A minibinder series against SdhE

A phenylalanine on the face of a helix, flanked by arginines and a histidine, marks this site on the FAD assembly factor SdhE from Rhodospirillales. Our binder has 85 residues. No affinity measurements stand behind what follows; structures and outcomes alike are predictions.

The target: MTEPTDSDAVAPLRRRLRFRSWHRGTREADLLLGGFADATLDRLDAAQLARYGELLENNDPDLWDWVTERVPVPADCDSDVMRLLIDYARTRGRG

The starting binder: SMRAAILRFRDEVKKAFAARIPKPSEQDERLGKDMIKYLMEVADDPEEVRLAIRDAKDEAKKMKDKELGRVVVKLIDKLAEEVAQ

This is the structural model for those sequences.
């Protein structure tokens, strides 16, 4: 079911993104983004991992507002990975 | 060896955290543990260790306990020097 990649190229990026997801600086953000990373990053391909990395470069208040649906996601930020993250937040609550 | 340098780093970080008063926050404790785990996961690949060192240093600079963070950054810099060829 879960496809293990033989490509070591994505493993370093995945490790970095998981590490960064868990270390956002607040308990709520750490639990939400870190939990998402633990649940999902192993299933993302390289392009999806890159898009997630770009999402993590947004300032945390904007990202948090989008993920928790306090503010609608701008159309040009509405990626497949953003939708996975919102779906994760909906089903787990916020941390 | 690179693994030996990482194990020395681990011991120094654990000592710095254990001596810290007041006790480090839960977030800072998790960061300390996670950076060591990350380094150990990549210990056999010099290029990956260098990337992990960069990532760990970026996060240590953002630690809530700024004095402990500066100590951890110095320990990371020492590790980086030890693993450089």
């Amino acid at each position: 079911m879960t496809e293990p990649t033989d490509s070591d190229a994505v493993a370093p990026l995945r490790r970095r993104l998981r590490f960064r997801s868990w270390h956002r600086g607040t308990r709520e953000a750490d639990l939400l983004l870190g939990g998402f990373a633990d649940a999902t990053l192993d299933r993302l391909d390289a392009a999806q991992l890159a898009r997630y990395g770009e999402l993590l470069e947004n300032n945390d208040p904007d990202l948090w507002d989008w993920v928790t649906e306090r503010v609608p996601v701008p159309a040009d930020c509405d990626s497949d990975v953003m939708r996975l993250l919102i779906d994760y937040a909906r089903t787990r609550g916020r941390g | 060896s690179m693994r030996a340098a990482i194990l020395r780093f681990r011991d120094e970080v654990k000592k710095a955290f254990a001596a810290r008063i007041p006790k480090p926050s839960e977030q800072d404790e998790r960061l300390g543990k996670d950076m060591i785990k990350y380094l150990m996961e990549v210990a056999d690949d010099p290029e990956e260790v260098r990337l992990a060192i960069r990532d760990a240093k970026d996060e240590a600079k953002k630690m809530k306990d700024k004095e402990l963070g500066r100590v951890v950054v110095k320990l990371i810099d020492k590790l980086a020097e030890e693993v450089a060829q």

The binder presents its second and third helices. Its Leu31, Asp34, Met35, Tyr38, Asp55 and Glu59 surround target Phe19, and Asp34 hydrogen-bonds to target His23. Binder Asp55 and Asp58 form salt bridges with target Arg16 and Arg20, respectively. Each mutant is built on, and compared with, the best design so far, which I call the template.

The alanine 56 to serine mutant probably binds about as strongly as the template, which stays unchanged. Either small side chain on helix 3 only grazes target Phe19, so the hydroxyl seems to matter little.

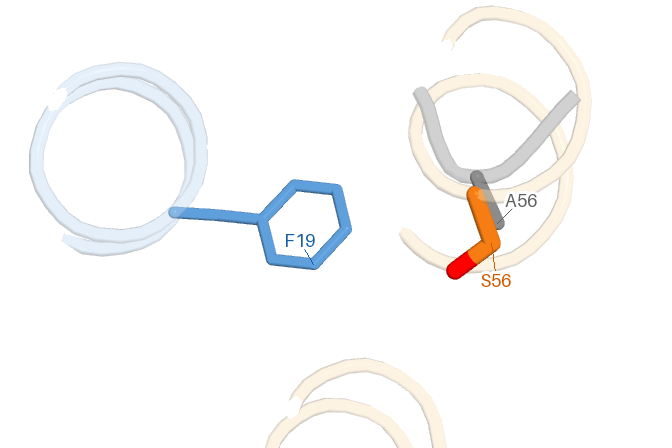
Alanine 56 to serine, with the old side chain gray, the new one orange and target Phe19 blue. Dashes in these pictures mark polar contacts in a single prediction; a bond that most other predictions lack is treated as absent in the text.

Consider aspartate 34 to asparagine, aspartate 55 to glutamate and alanine 56 to tyrosine, which together are predicted to worsen binding greatly. No reliable pose emerges. Altering the partners of target His23 and Arg16 while adding bulk near Phe19 could spoil the fit in several ways.

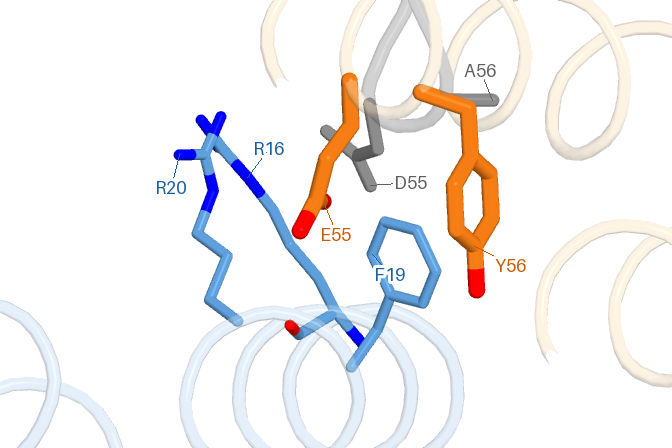
Aspartate 55 to glutamate and alanine 56 to tyrosine, laid onto the template's pose by target Arg16, Phe19 and Arg20.

Change methionine 35 to phenylalanine and the binder ends up weaker in the prediction, its placement uncertain. The flexible methionine lies against target Phe19, where a rigid ring may fit less easily.

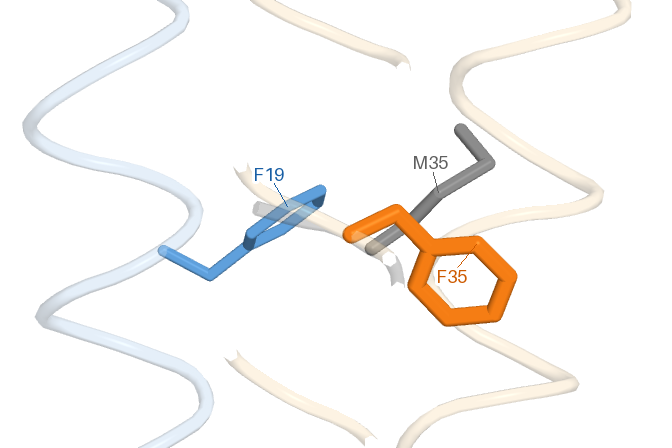
Methionine 35 to phenylalanine beside target Phe19.

In the tyrosine 38 to glutamine mutant, the modelled interaction is weakened. The tyrosine reaches from helix 2 to target Arg15 and Phe19. Glutamine gives no convincing complex, perhaps for want of that broad aromatic surface.

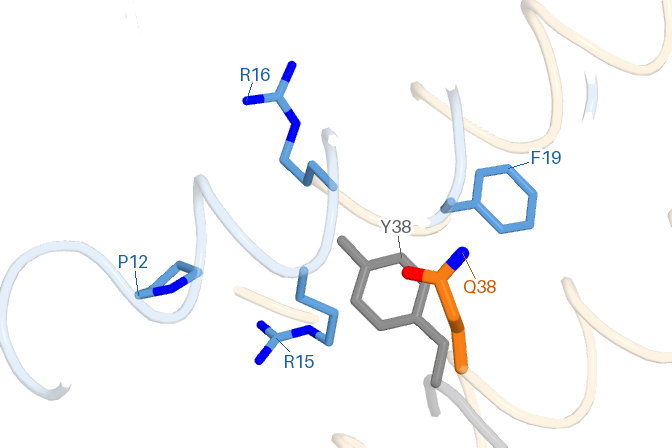
Tyrosine 38 to glutamine among target Pro12, Arg15, Arg16 and Phe19.

Mutating tyrosine 38 to methionine, glutamate 48 to arginine and glutamate 59 to aspartate is expected to make the binder far inferior. The original residues touch target Pro12, Arg15, Phe19 and His23, whereas the mutant has no dependable pose. Both the lost ring and a positive charge near target arginines are suspect.

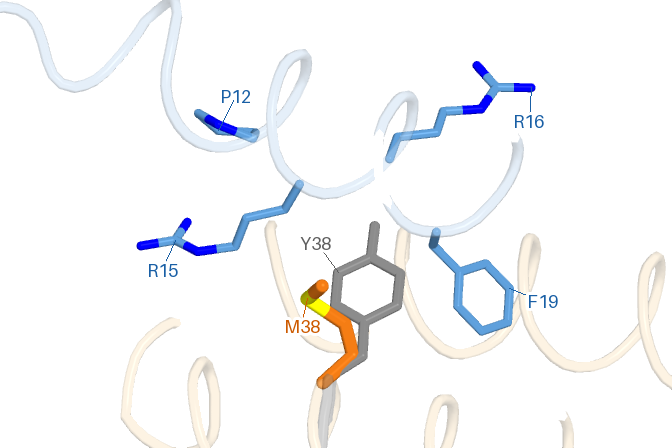
Tyrosine 38 to methionine, laid onto the template's pose by target Pro12, Arg15, Arg16 and Phe19.

The mutant with valine 42 to leucine, glutamate 48 to alanine and aspartate 55 to proline is predicted to bind far less strongly. Its contacts are unresolved, but proline cannot keep the salt bridge to target Arg16 and may distort helix 3. The other mutations alter residues meeting target Arg15 and Pro12.

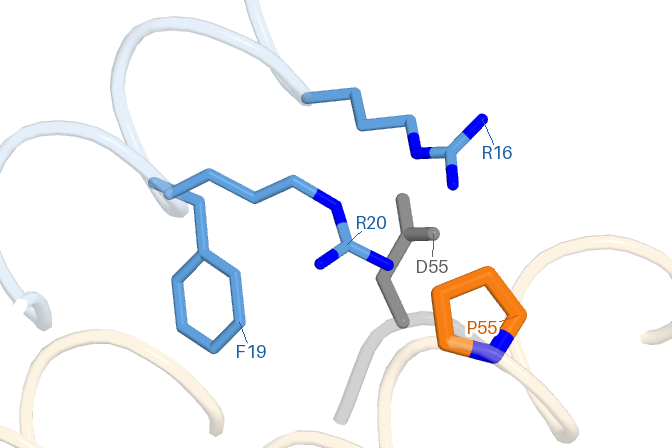
Aspartate 55 to proline, laid onto the template's pose by target Arg16, Phe19 and Arg20.

Take glutamate 41 to aspartate, aspartate 55 to glycine and aspartate 58 to leucine, which sharply worsen computed binding. No clear docking remains. Binder Glu41 only brushes target Arg15, so I suspect the removal of the carboxylates paired with target Arg16 and Arg20.

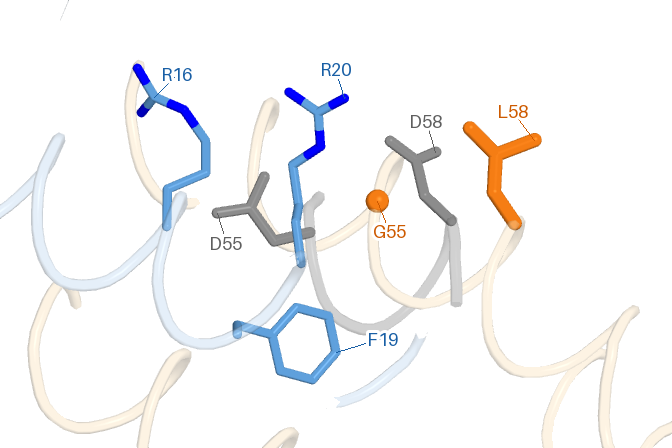
Aspartate 55 to glycine and aspartate 58 to leucine opposite target Arg16, Phe19 and Arg20.

Change aspartate 28 to glutamate and we get a far stronger predicted binder, which becomes the template. Neither side chain at this helix 2 position holds a steady contact with the target. Binder Arg30 now rests against target Asp30, but the contacts do not really explain so large a gain.

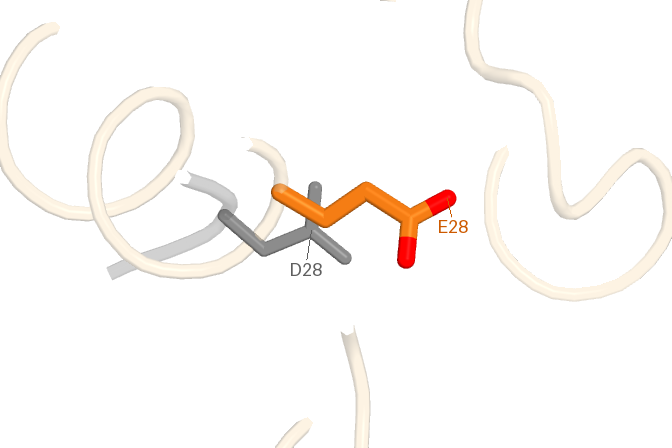
Aspartate 28 to glutamate, with no target residue close enough to draw.

With glutamine 27 to asparagine, aspartate 34 to threonine and aspartate 55 to leucine, the modelled interaction is greatly weakened. In the template, these positions touch target Gly25 and Thr26, hydrogen-bond to His23 and pair with Arg16. The mutant cannot be placed reliably, plausibly because those polar matches are disrupted.

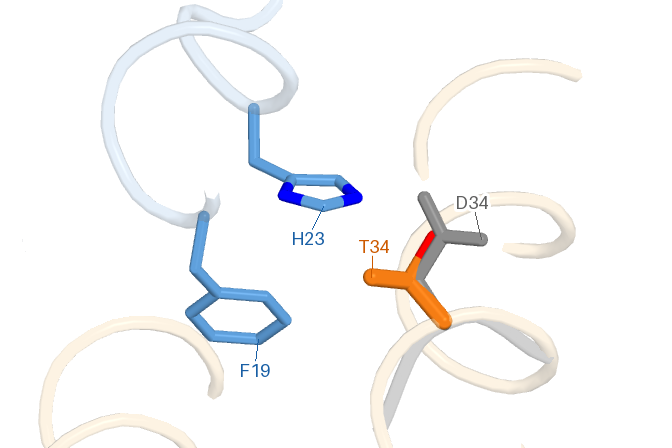
Aspartate 34 to threonine, laid onto the template's pose by target Phe19 and His23.

For predicted binding, tyrosine 38 to tryptophan makes the binder far inferior to the template. The indole still meets target Arg15 and Phe19 and adds Arg16, while binder Arg30 gains contact with target His23. Nothing in these contacts accounts for the loss.

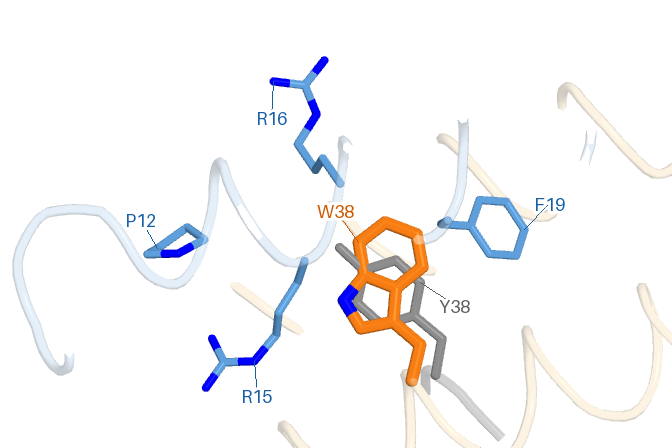
Tyrosine 38 to tryptophan among target Pro12, Arg15, Arg16 and Phe19.

The mutant combining aspartate 55 to asparagine, alanine 56 to glutamate and glutamate 59 to leucine is expected to bind far less strongly. The pose shifts, with Glu56 against target Phe19 and Leu59 against target His23. Neutral Asn55 loses the bridge to target Arg16, binder Leu31 leaves Phe19, and binder Asp34 loses its hydrogen bond. The new contacts appear to be poor compensation.

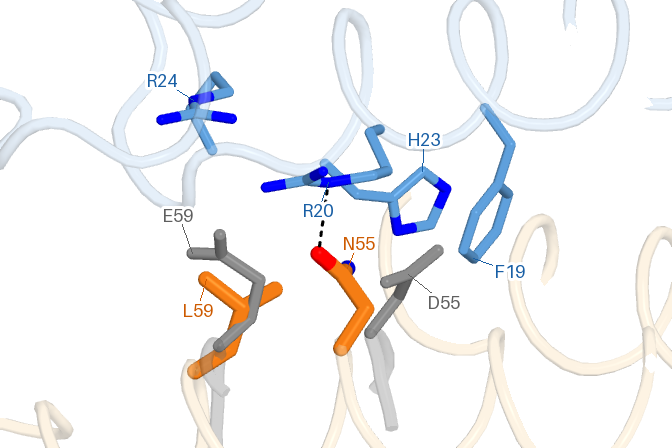
Aspartate 55 to asparagine and glutamate 59 to leucine near target Phe19, Arg20, His23 and Arg24, with the old binder laid onto the new pose.

Consider tyrosine 38 to tryptophan, arginine 54 to glutamate and alanine 56 to serine, which improve predicted binding and all enter the template. Binder Arg54 held a like charge near target Arg16; Glu54 makes a salt bridge instead. Trp38 spans target Arg15, Arg16 and Phe19, and Ser56 skims Phe19. Binder Asp55 gains a bridge to target Arg20, while binder Arg30 trades target Asp30 for Trp22 and His23. Since tryptophan alone hurts and serine was neutral earlier, the charge reversal is the likeliest contributor, though it is never tested alone.

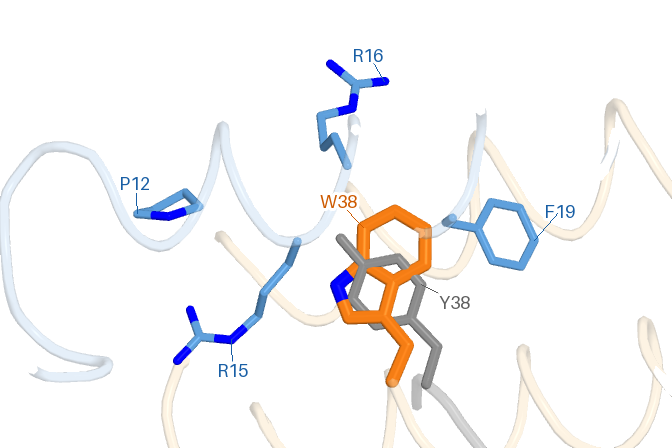
Tyrosine 38 to tryptophan beside target Pro12, Arg15, Arg16 and Phe19.

Mutate glutamate 41 to lysine, valine 42 to leucine and glutamate 54 to isoleucine, and the binder ends up much weaker in the model, with no trustworthy pose. Isoleucine cannot pair with target Arg16, and lysine and leucine may bring repulsion and crowding near target Arg15.

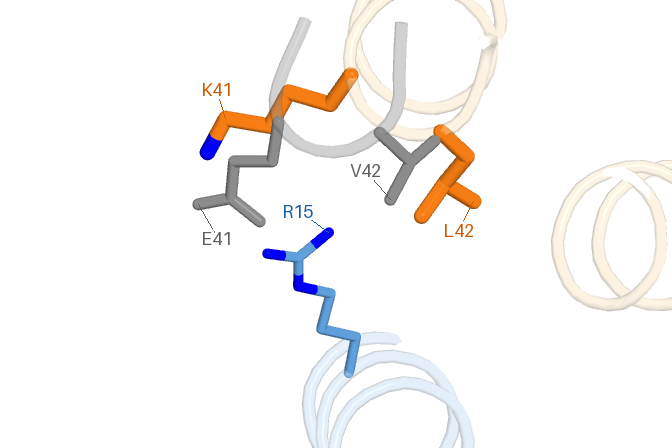
Valine 42 to leucine and glutamate 41 to lysine near target Arg15.

In the mutant with arginine 30 to asparagine, tryptophan 38 to methionine and glutamate 48 to isoleucine, the computed interaction is severely weakened. Its pose is doubtful. It gives up the arginine lying on target Trp22 and His23, the ring beside Phe19 and an acid that by now bridges to Arg15, and any of these could matter.

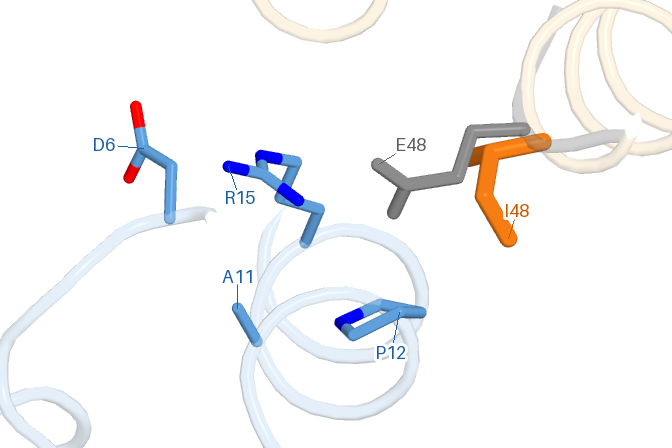
Glutamate 48 to isoleucine, laid onto the template's pose by target Asp6, Ala11, Pro12 and Arg15.

Together, glutamine 27 to arginine, tryptophan 38 to tyrosine and isoleucine 53 to leucine are predicted to make the binder far inferior. Where glutamine only brushed the target, the arginine meets target Gly25 and pairs with target Asp30, as binder Arg30 also pairs. However, target Arg16 loses both the ring contact and its bridge to binder Glu54, and binder Arg30 leaves target His23. These losses may outweigh the gains. Position 53 makes no lasting contact either way.

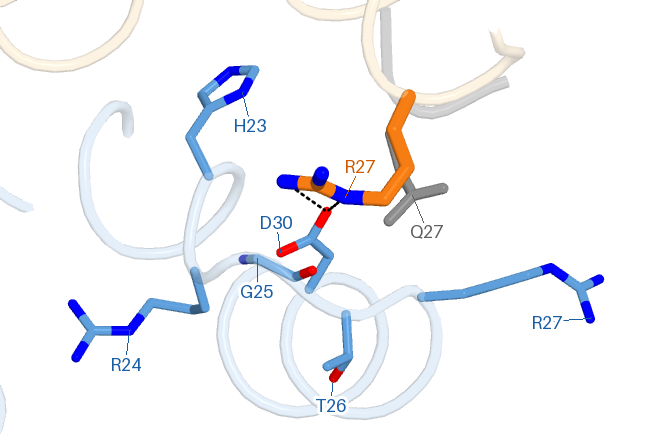
Glutamine 27 to arginine near target His23, Gly25, Arg27 and Asp30.

The leucine 31 to asparagine mutant is expected to bind far less strongly. Leucine nestles against target Phe19 and His23, and the mutant finds no settled pose, suggesting that a polar amide is a poor cover for those rings.

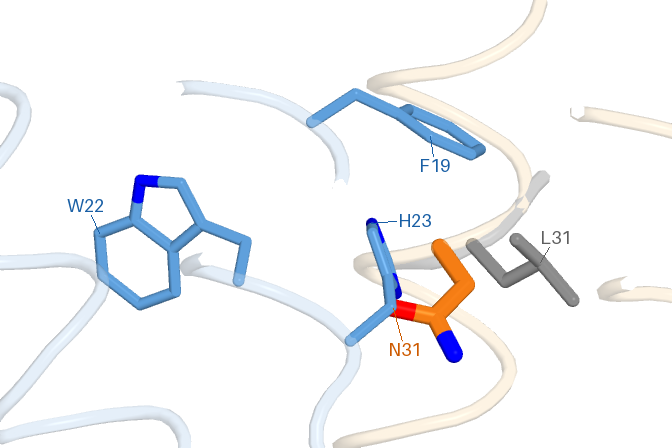
Leucine 31 to asparagine, laid onto the template's pose by target Phe19, Trp22 and His23.

Take glutamate 59 to alanine, which improves modelled binding and is carried forward. Alanine keeps the contact with target Phe19 but lets go of His23. Binder Lys62 now hydrogen-bonds to the backbone of target His23 and Arg24, and binder Asp55 settles against target Arg20, although binder Glu26 loses a bridge to target Arg27. The smaller, uncharged residue may let helix 3 seat better.

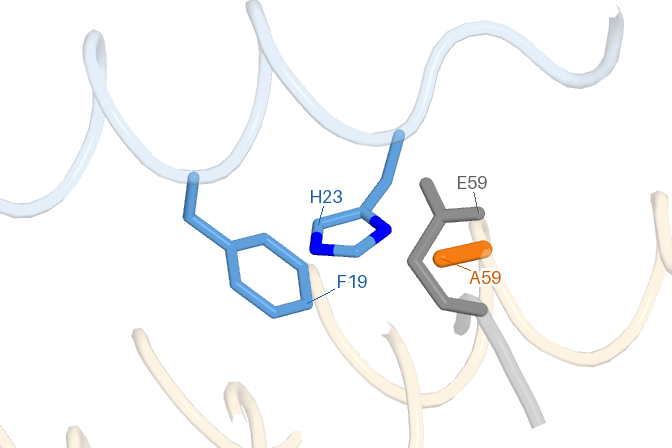
Glutamate 59 to alanine beside target Phe19 and His23.

Change aspartate 34 to phenylalanine, aspartate 55 to glutamate and lysine 62 to phenylalanine, and predicted binding ends up far weaker, without a credible complex. Phenylalanine side chains cannot supply the hydrogen bonds to target His23 and Arg24, and the longer acid may sit badly against target Arg16 and Arg20.

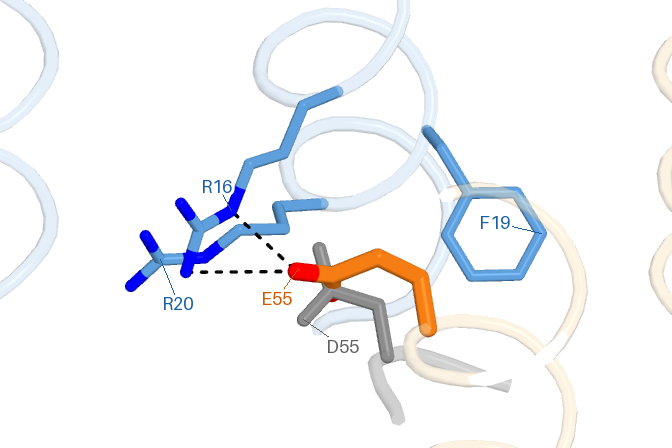
Aspartate 55 to glutamate opposite target Arg16, Phe19 and Arg20.

The best of the series carries Glu28, Trp38, Glu54, Ser56 and Ala59. It is predicted to bind far better than the start, with a confidently modelled interface.

Its sequence: SMRAAILRFRDEVKKAFAARIPKPSEQEERLGKDMIKWLMEVADDPEEVRLAIEDSKDAAKKMKDKELGRVVVKLIDKLAEEVAQ

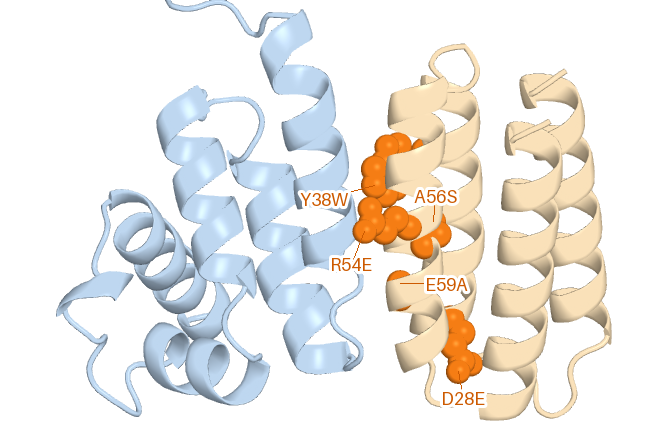
The final complex, with the target pale blue, the binder pale orange and side chains that differ from the start as orange spheres.

The predictions favor a binder that covers target Phe19 with nonpolar side chains: leucine at 31, methionine rather than phenylalanine at 35, a small alanine at 59 and an aromatic ring at 38. Tryptophan is favored there only in the company of Glu54 and Ser56. Around this patch they favor acids facing the arginines, with binder Glu48 at target Arg15, Glu54 at Arg16 and Asp55 at both Arg16 and Arg20. Binder Asp34 and Lys62 hydrogen-bond to the target loop, and glutamate is preferred at 28 for reasons that remain unclear.

They argue against a polar residue at binder position 31, losing the ring at 38 and placing positive charge opposite the target's arginines. Every mutant that replaces binder Asp34 or Asp55 also fares far worse, so I would keep both, remembering that neither is ever changed alone.